The target is an IS110 family transposase from Methanothrix sp.

Target sequence: MKRQENKACGADIHKRFLMACILSRDGSKVLNRFDMTVEGVLCFASWLKDNNCKKVAVESTGNYWHLVYQVLDDEFEFILGNAFKTRRHSGAKTDKRDAEWLAELCLNNQIEPLNDSS

Starting binder: MSSSDSDDSDDDALIKKILDLMNQVEQIMADFPDDDANDADYEYLLKILVKLIKLFIKVQARKKQRKTKRKKQ

Backbone model:
């Protein structure tokens, strides 16, 4: 129970927006899209709280994820995934499917985090 | 509550400057060309924005700590 999260969020971060999916163990999911602005990321944080989701896995090339990390406080478990390591399947590739896949991996503790010593 | 008004006014003025700079950086980022020839410049603007957010948080925390100490006296 304490080691197994009931919900996990996968967030696929792009230059101008992020696509997020909260996946529950009962198979239900909620999808949303947020602007990559301070206000948009604050809305993302509020959405996570409204859904009682504390575990967030993100995938980002480059440094766009830093905005999300800085706005999310330490009450969230933030996991930065490696884009090359988390993309192992060859199914249809959309922003929604990428976010859902991240949420599934996160829920099952299958993300190899990209270590950040900062 | 009137004591140390200059320190609170200095922090308020600094907060307003930080918020103004954050708005300006976000405006530049919003208007930044969507050509991907040099995404490094966009990411540099993002770094600046993150640093401004960190500074905002620090000044707000300093201001709140100062108010808390005065109430305890």
């Amino acid at each position: 129970m304490k080691r197994q999260e009931n919900k996990a969020c996968g967030a696929d971060i792009h230059k101008r927006f992020l696509m997020a999916c909260i996946l529950s163990r009962d198979g239900s999911k909620v999808l949303n899209r947020f602007d990559m602005t301070v206000e948009g990321v604050l809305c993302f944080a509020s959405w996570l709280k409204d859904n009682n989701c504390k575990k967030v896995a993100v995938e980002s090339t480059g440094n766009y994820w830093h905005l999300v990390y800085q706005v999310l406080d330490d009450e969230f478990e933030f996991i930065l995934g490696n884009a090359f390591k988390t993309r192992r399947h060859s199914g249809a590739k959309t922003d929604k499917r990428d976010a859902e896949w991240l949420a599934e991996l996160c829920l099952n503790n299958q993300i190899e985090p990209l270590n950040d010593s900062s | 509550m009137s004591s140390s008004d200059s320190d609170d006014s200095d922090d308020d003025a600094l907060i307003k400057k930080i918020l103004d700079l954050m708005n300006q950086v976000e405006q530049i980022m919003a208007d930044f060309p969507d050509d991907d020839a040099n995404d490094a410049d966009y990411e540099y603007l993002l770094k600046i924005l993150v640093k401004l957010i960190k500074l905002f948080i620090k000044v707000q925390a300093r201001k709140k700590q100062r108010k808390t100490k005065r109430k305890k006296q």

Every structure and every effect on binding described here comes from computation, not experiment.

## Round 1: S3L and L46F

Binder residue S3 lies in a loop with no lasting target contact, while L46, on helix 2, rests against target Y64 and L67. With S3L and L46F, computed binding goes down sharply, and the starting design remains the incumbent, the best so far. The variant cannot be placed reliably on the target. Its interface location makes L46F the likelier cause, though the pair does not isolate it.

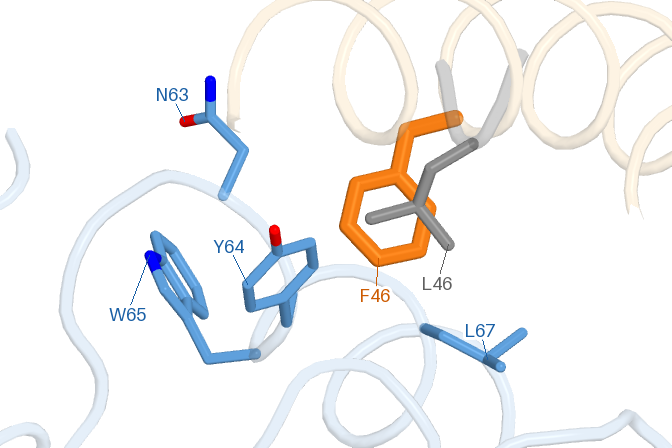
L46F overlaid on the earlier pose, with the old side chain gray, the new one orange, and target N63, Y64, W65 and L67 blue. The close-ups each come from a single predicted structure, whose polar contacts are dashed; the discussion ignores those that don't recur across predictions.

## Round 2: E43R

E43R reverses the charge of a helix 2 glutamate that hydrogen-bonds to target N63 and touches G62 and Y64. The variant greatly underperforms in silico and is dropped. No trustworthy binding mode emerges, perhaps because a long, positive arginine cannot replace glutamate as a hydrogen-bond acceptor.

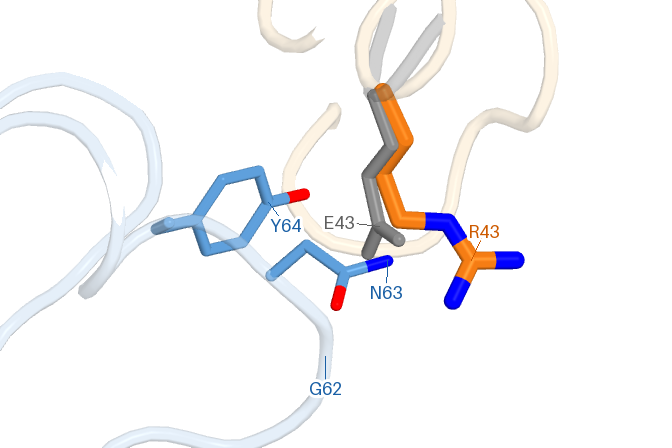
E43R overlaid on the earlier pose, beside target G62, N63 and Y64.

## Round 3: E26D

On binder helix 1, E26 lies against target V38 and hydrogen-bonds to its backbone. E26D is expected to give a weaker binder, so the incumbent stays. Aspartate keeps those interactions and also touches target T37, while binder L46 reaches target N63 and binder L49 reaches target L67. These contacts do not explain the decline, although a shorter side chain may make the hydrogen bond with poorer geometry.

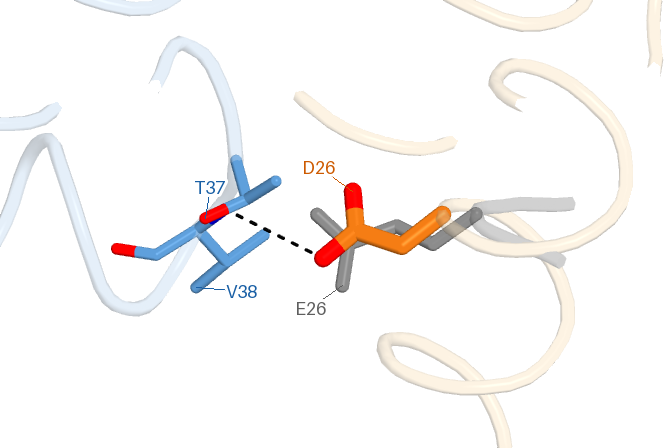
E26D beside target T37 and V38.

## Round 4: E26N, D34R and L46F

E26N shortens the binder's link to target V38, D34R reverses a loop charge paired with target R16, and L46F again changes the residue against target Y64 and L67. Computed binding falls steeply, and none is kept. The model finds no dependable pose. Repulsion between the new arginine and target R16 is plausible, but any of the mutations could contribute.

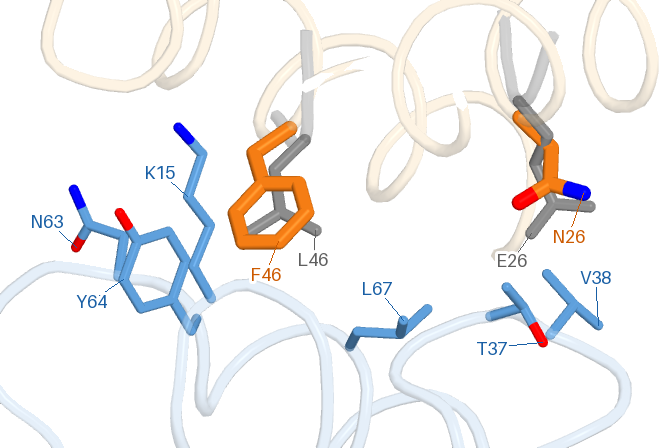
L46F and E26N overlaid on the earlier pose, with target K15, T37, V38, N63, Y64 and L67.

## Round 5: I53F

I53F puts an aromatic ring on helix 2, where isoleucine touches target V38 and Q70. This variant outperforms the incumbent in silico and replaces it. F53 keeps those neighbours and extends to target V71, while binder L49 gains contact with target L67. The larger side chain probably covers this mostly hydrophobic patch more fully.

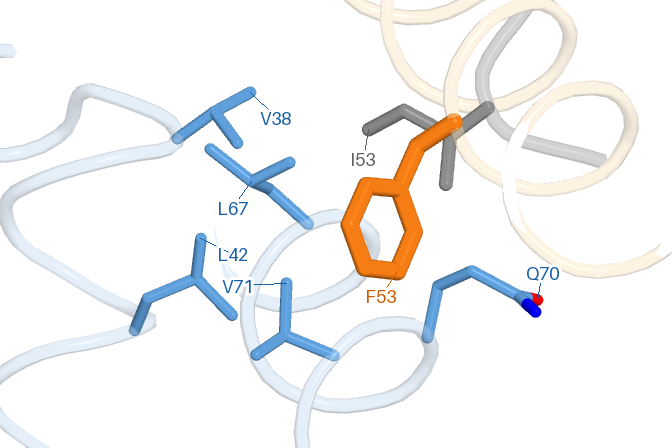
I53F among target V38, L42, L67, Q70 and V71.

## Round 6: M29E

M29, on binder helix 1, hydrogen-bonds to target R16 through its backbone. M29E is expected to make a much weaker binder and is discarded. No reliable complex is predicted. The backbone bond offers no explanation, since glutamate could also form it. Methionine may instead support the binder's own packing in a way that a charged residue cannot.

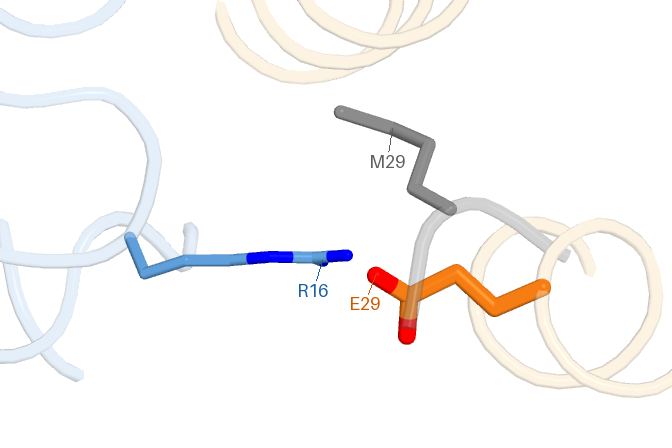
M29E overlaid on the earlier pose, near target R16.

## Round 7: M22F and L46F

M22F changes a helix 1 residue touching target V38, and L46F changes the leucine next to target Y64 and L67. The pair underperforms by a wide margin in silico, leaving the incumbent in place. Its position on the target is uncertain. Every variant containing L46F has behaved this way, which casts suspicion on that mutation without testing it alone.

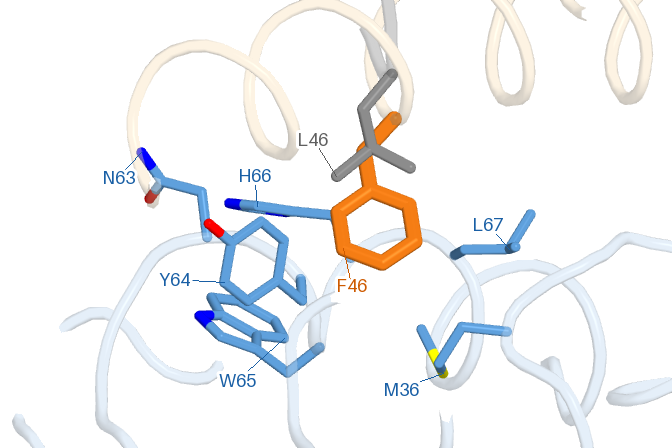
L46F overlaid on the earlier pose, with target M36 and N63 through L67.

## Round 8: A61R

A61R adds a positive charge far along helix 2, where alanine makes no persistent target contact. Computed binding is essentially unchanged, and the mutation is not adopted. The arginine finds no steady partner either, presumably because it sits too far from the target.

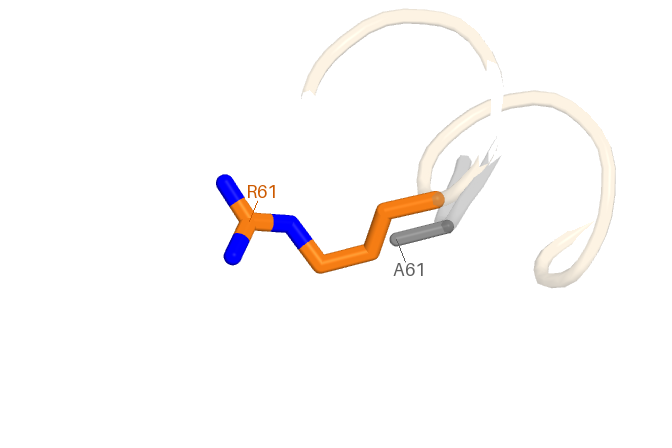
A61R, with no target residue near enough to draw.

## Round 9: E43K

Binder E43 still hydrogen-bonds to target N63 and leans on Y64. With E43K, computed binding goes down heavily, so glutamate stays. Like arginine, lysine yields no credible pose. Both side chains are positive and donate hydrogen bonds, suggesting that this site prefers an acceptor, a negative charge, or both.

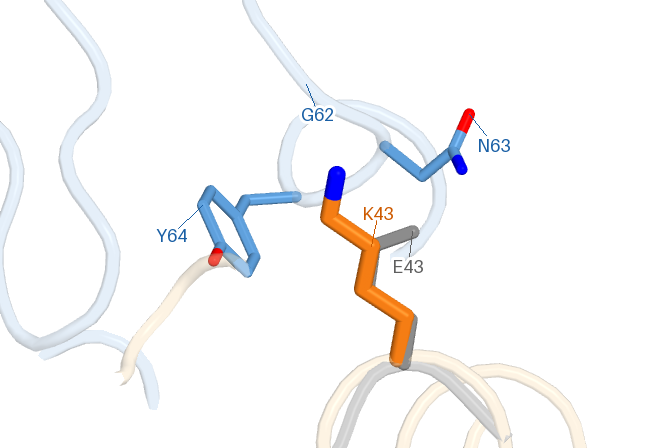
E43K overlaid on the earlier pose, beside target G62, N63 and Y64.

## Round 10: E26Q and I57K

E26Q neutralizes the binder residue that touches target T37 and V38 and bonds to the V38 backbone. I57K replaces a helix 2 residue with no regular target partner. The result is expected to be a stronger binder and becomes the incumbent.

Q26 preserves the glutamate's contacts. K57 forms a salt bridge with target D73 and hydrogen-bonds to the side chain and backbone of target Q70. Some packing is lost: binder M22, L46 and V50 leave target V38, L67 and Q70, respectively. The lysine's polar network could explain the gain, but the two mutations are not separated here.

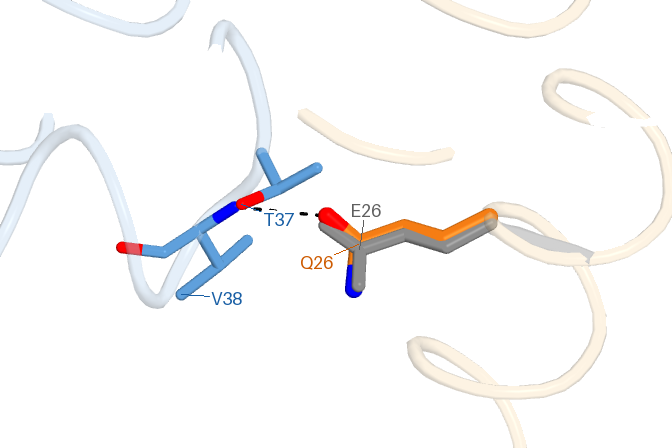
E26Q beside target T37 and V38.

## Round 11: Y42F

On binder helix 2, Y42 nestles against target K15, R16 and Y64 and hydrogen-bonds to the K15 backbone. Y42F, which removes the hydroxyl, performs about like the incumbent in silico and is not carried forward. The hydrogen bond disappears while the packing survives, suggesting that the ring does most of the work.

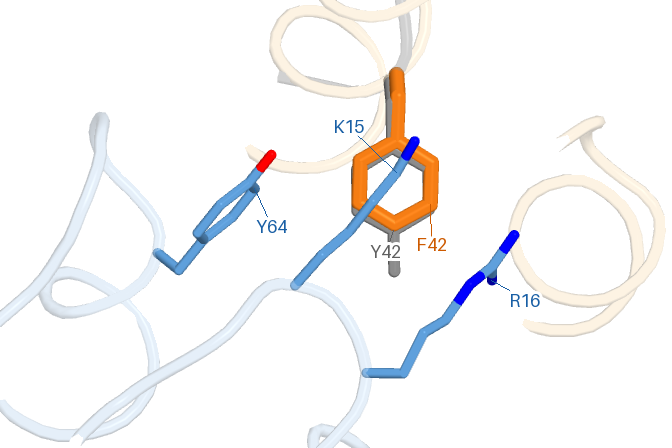
Y42F among target K15, R16 and Y64.

## Round 12: D35V, D39E and K57E

D35V alters a loop residue that grazes target K15, and D39E lengthens a helix 2 residue salt-bridged to that lysine. K57E reverses the charge facing target Q70 and D73. Computed binding goes down, and the incumbent holds.

V35 has no stable contact, whereas E39 keeps the salt bridge and adds a hydrogen bond to target Y64. Binder V50 regains target Q70, but E57 loses the lysine's bonds and brings a negative charge close to target D73. That repulsion probably contributes to the decline.

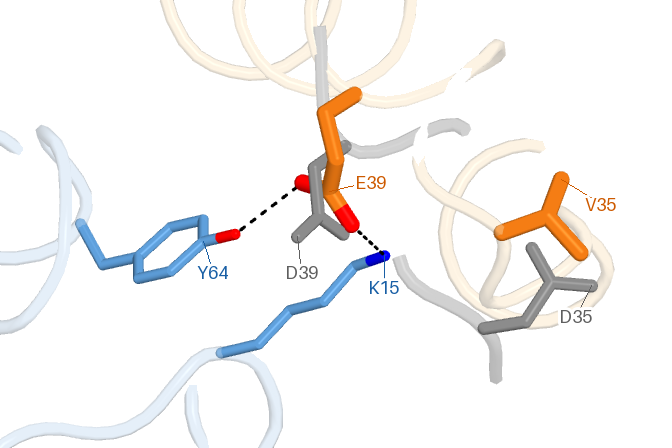
D39E and D35V with target K15 and Y64.

## Round 13: P33A, Y42F and F53I

P33A replaces a loop proline whose backbone bonds to target K15. Y42F again trims the ring beside target K15, R16 and Y64, and F53I removes the ring covering target V38, Q70 and V71. The combination is expected to be a far weaker binder and is set aside.

Neither A33 nor F42 holds a steady contact, and I53 only brushes target L67, Q70 and V71. Binder K57 loses a hydrogen bond to target Q70, which binder V50 now touches. Since Y42F alone changes little, a looser loop and reduced packing at position 53 may together unsettle the interface.

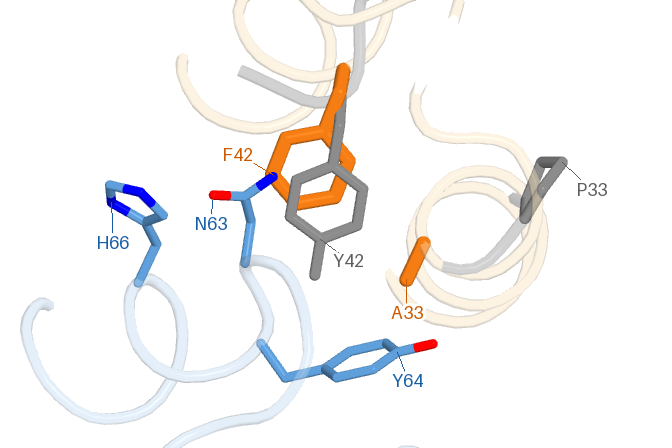
Y42F and P33A, with the old binder overlaid on the new pose, near target N63, Y64 and H66.

## Round 14: L49W

L49W greatly enlarges a helix 2 side chain that meets target V38 and L67. In silico, the variant underperforms severely, and leucine is retained. Tryptophan additionally reaches target Q70 and V71, but the binder shifts. Its L19, M22 and N23 now engage target V38, while Q26 loses its packing there and M29 and F32 lose their backbone bonds to target R16. The bulky ring seems to gain local contact by displacing more valuable interactions.

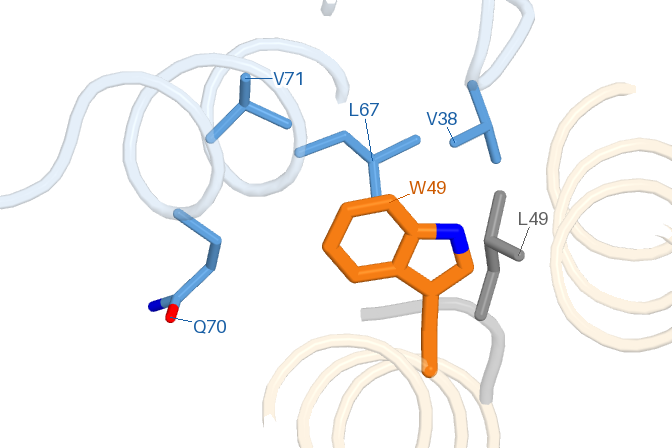
L49W among target V38, L67, Q70 and V71.

## Round 15: F32M and D39Y

F32M changes a loop residue whose backbone bonds to target R16, and D39Y removes an acid paired with target K15. Predicted binding weakens, so neither is kept. M32 maintains the backbone bond, but Y39 merely skims target Y64. Binder Y42 also slips off target R16, while binder E43 settles against target N63. Loss of the K15 salt bridge is the most direct explanation, though it is not isolated.

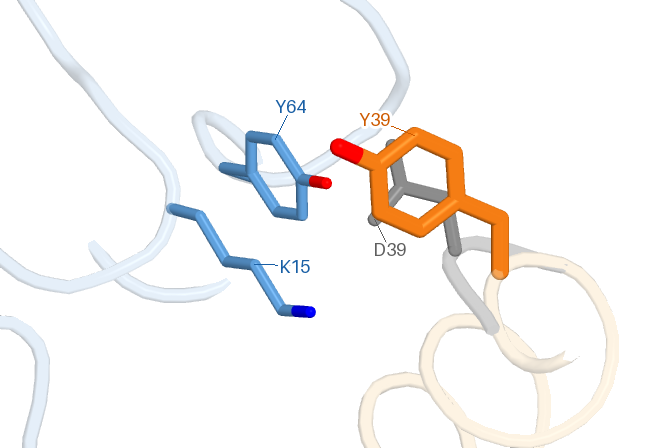
D39Y beside target K15 and Y64.

## Round 16: L46I and V50L

On helix 2, L46 now touches target Y64, and V50 sits against target H66 and L67. Together, L46I and V50L send computed binding far down, and the incumbent stands. Both positions keep their partners, L50 adds target Q70, and binder M22 regains target V38. Binder K57, however, loses a hydrogen bond to Q70. The reshaped side chains may disturb the fit there, but the contacts hardly account for so large a drop.

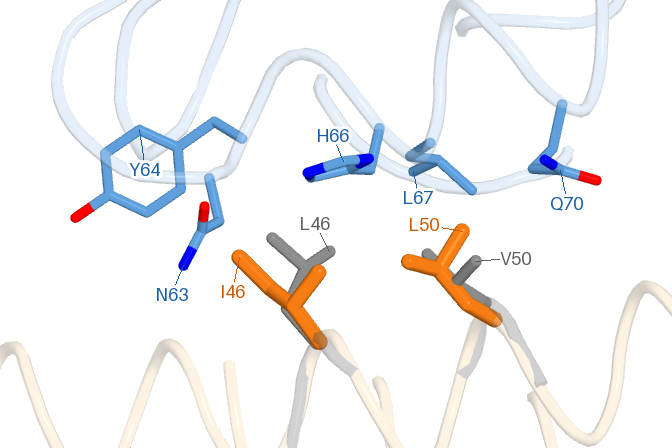
V50L and L46I with target N63, Y64, H66, L67 and Q70.

## Round 17: F32M, K47H and V50I

F32M revisits the backbone link to target R16, K47H changes a helix 2 residue in glancing contact with target N63, and V50I enlarges the valine on target H66 and L67. Computed binding stays about level, and the incumbent is unchanged.

M32 keeps its bond, H47 has no consistent partner, and I50 adds target Q70. Binder M22 and L46 recover target V38 and L67, respectively, while binder Y42 loses target R16. The changes may be individually mild, or they may cancel.

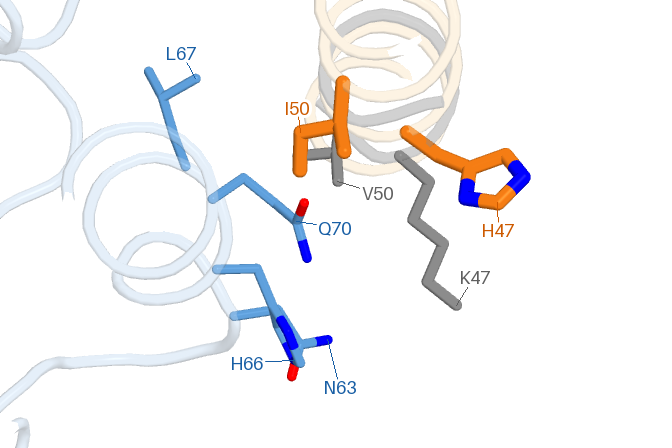
V50I and K47H with target N63, H66, L67 and Q70.

## Round 18: F32I, L46Y and K54I

F32I changes the loop residue bonded to target R16, L46Y replaces the leucine on target Y64, and K54I alters a helix 2 lysine lying against target Q70. The variant outperforms the incumbent in silico, and all three mutations are kept.

I32 and I54 preserve their predecessors' contacts. Y46 fits against target N63, Y64 and L67 and hydrogen-bonds to their backbone. Binder D34 gains packing with target R16, and binder F53 reaches target L67 as L49 leaves it. Binder Y42 loses its bond to target K15. The contrast with the L46F variants suggests that the tyrosine hydroxyl satisfies polar backbone groups that a bare ring cannot. Neither substitution is tested alone, so this remains an inference.

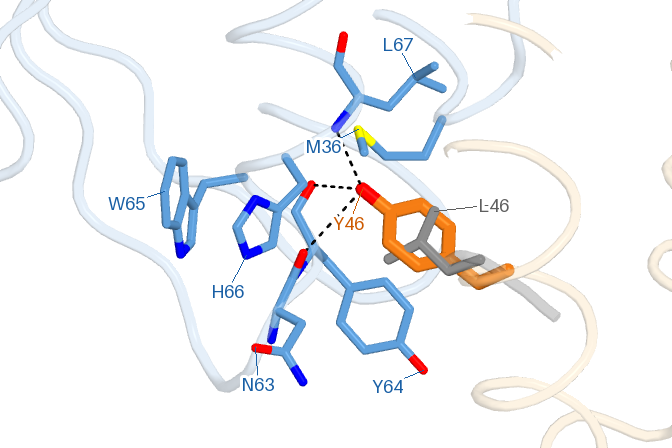
L46Y with target M36 and N63 through L67.

## What the predictions favor

The best design carries E26Q, F32I, L46Y, I53F, K54I and I57K. Its interface is modelled with confidence, and it is expected to be a much stronger binder than the starting design.

Final binder: MSSSDSDDSDDDALIKKILDLMNQVQQIMADIPDDDANDADYEYLYKILVKLFILFKKVQARKKQRKTKRKKQ

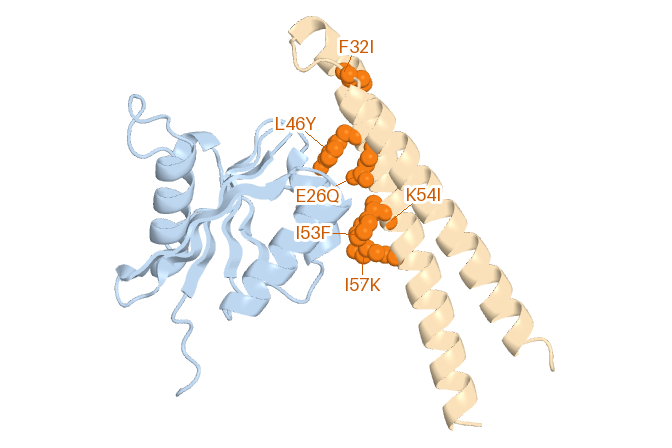
The final complex, with the target pale blue, the binder pale orange, and side chains that differ from the start as orange spheres.

At the centre of the interface, the predictions favor aromatic residues on binder helix 2. These are a ring at 42 against target K15, R16 and Y64, tyrosine at 46 reaching the target backbone around N63, and phenylalanine at 53 covering target V38, L67, Q70 and V71. Of the retained mutations, only I53F shows its benefit alone. Between the rings, modest aliphatic residues such as L49 and V50 appear sufficient.

Around this core, the models favor matched polar partners. Binder D34 and D39 pair with the target's basic K15 and R16 patch, E43 bonds to target N63, and K57 engages target Q70 and D73. Position 26 seems to suit the reach of glutamine or glutamate toward the target V38 backbone. Positions 29 and 32 hold target R16 through their backbones, and 32 keeps that bond with several hydrophobic side chains.

The predictions argue against a positive charge at binder position 43, glutamate at 29, aspartate at 26 and tryptophan at 49. With less certainty, because they come from combined mutations, they also disfavor phenylalanine at 46, the L46I and V50L pair, an acid at 57 and loss of the acid at 39.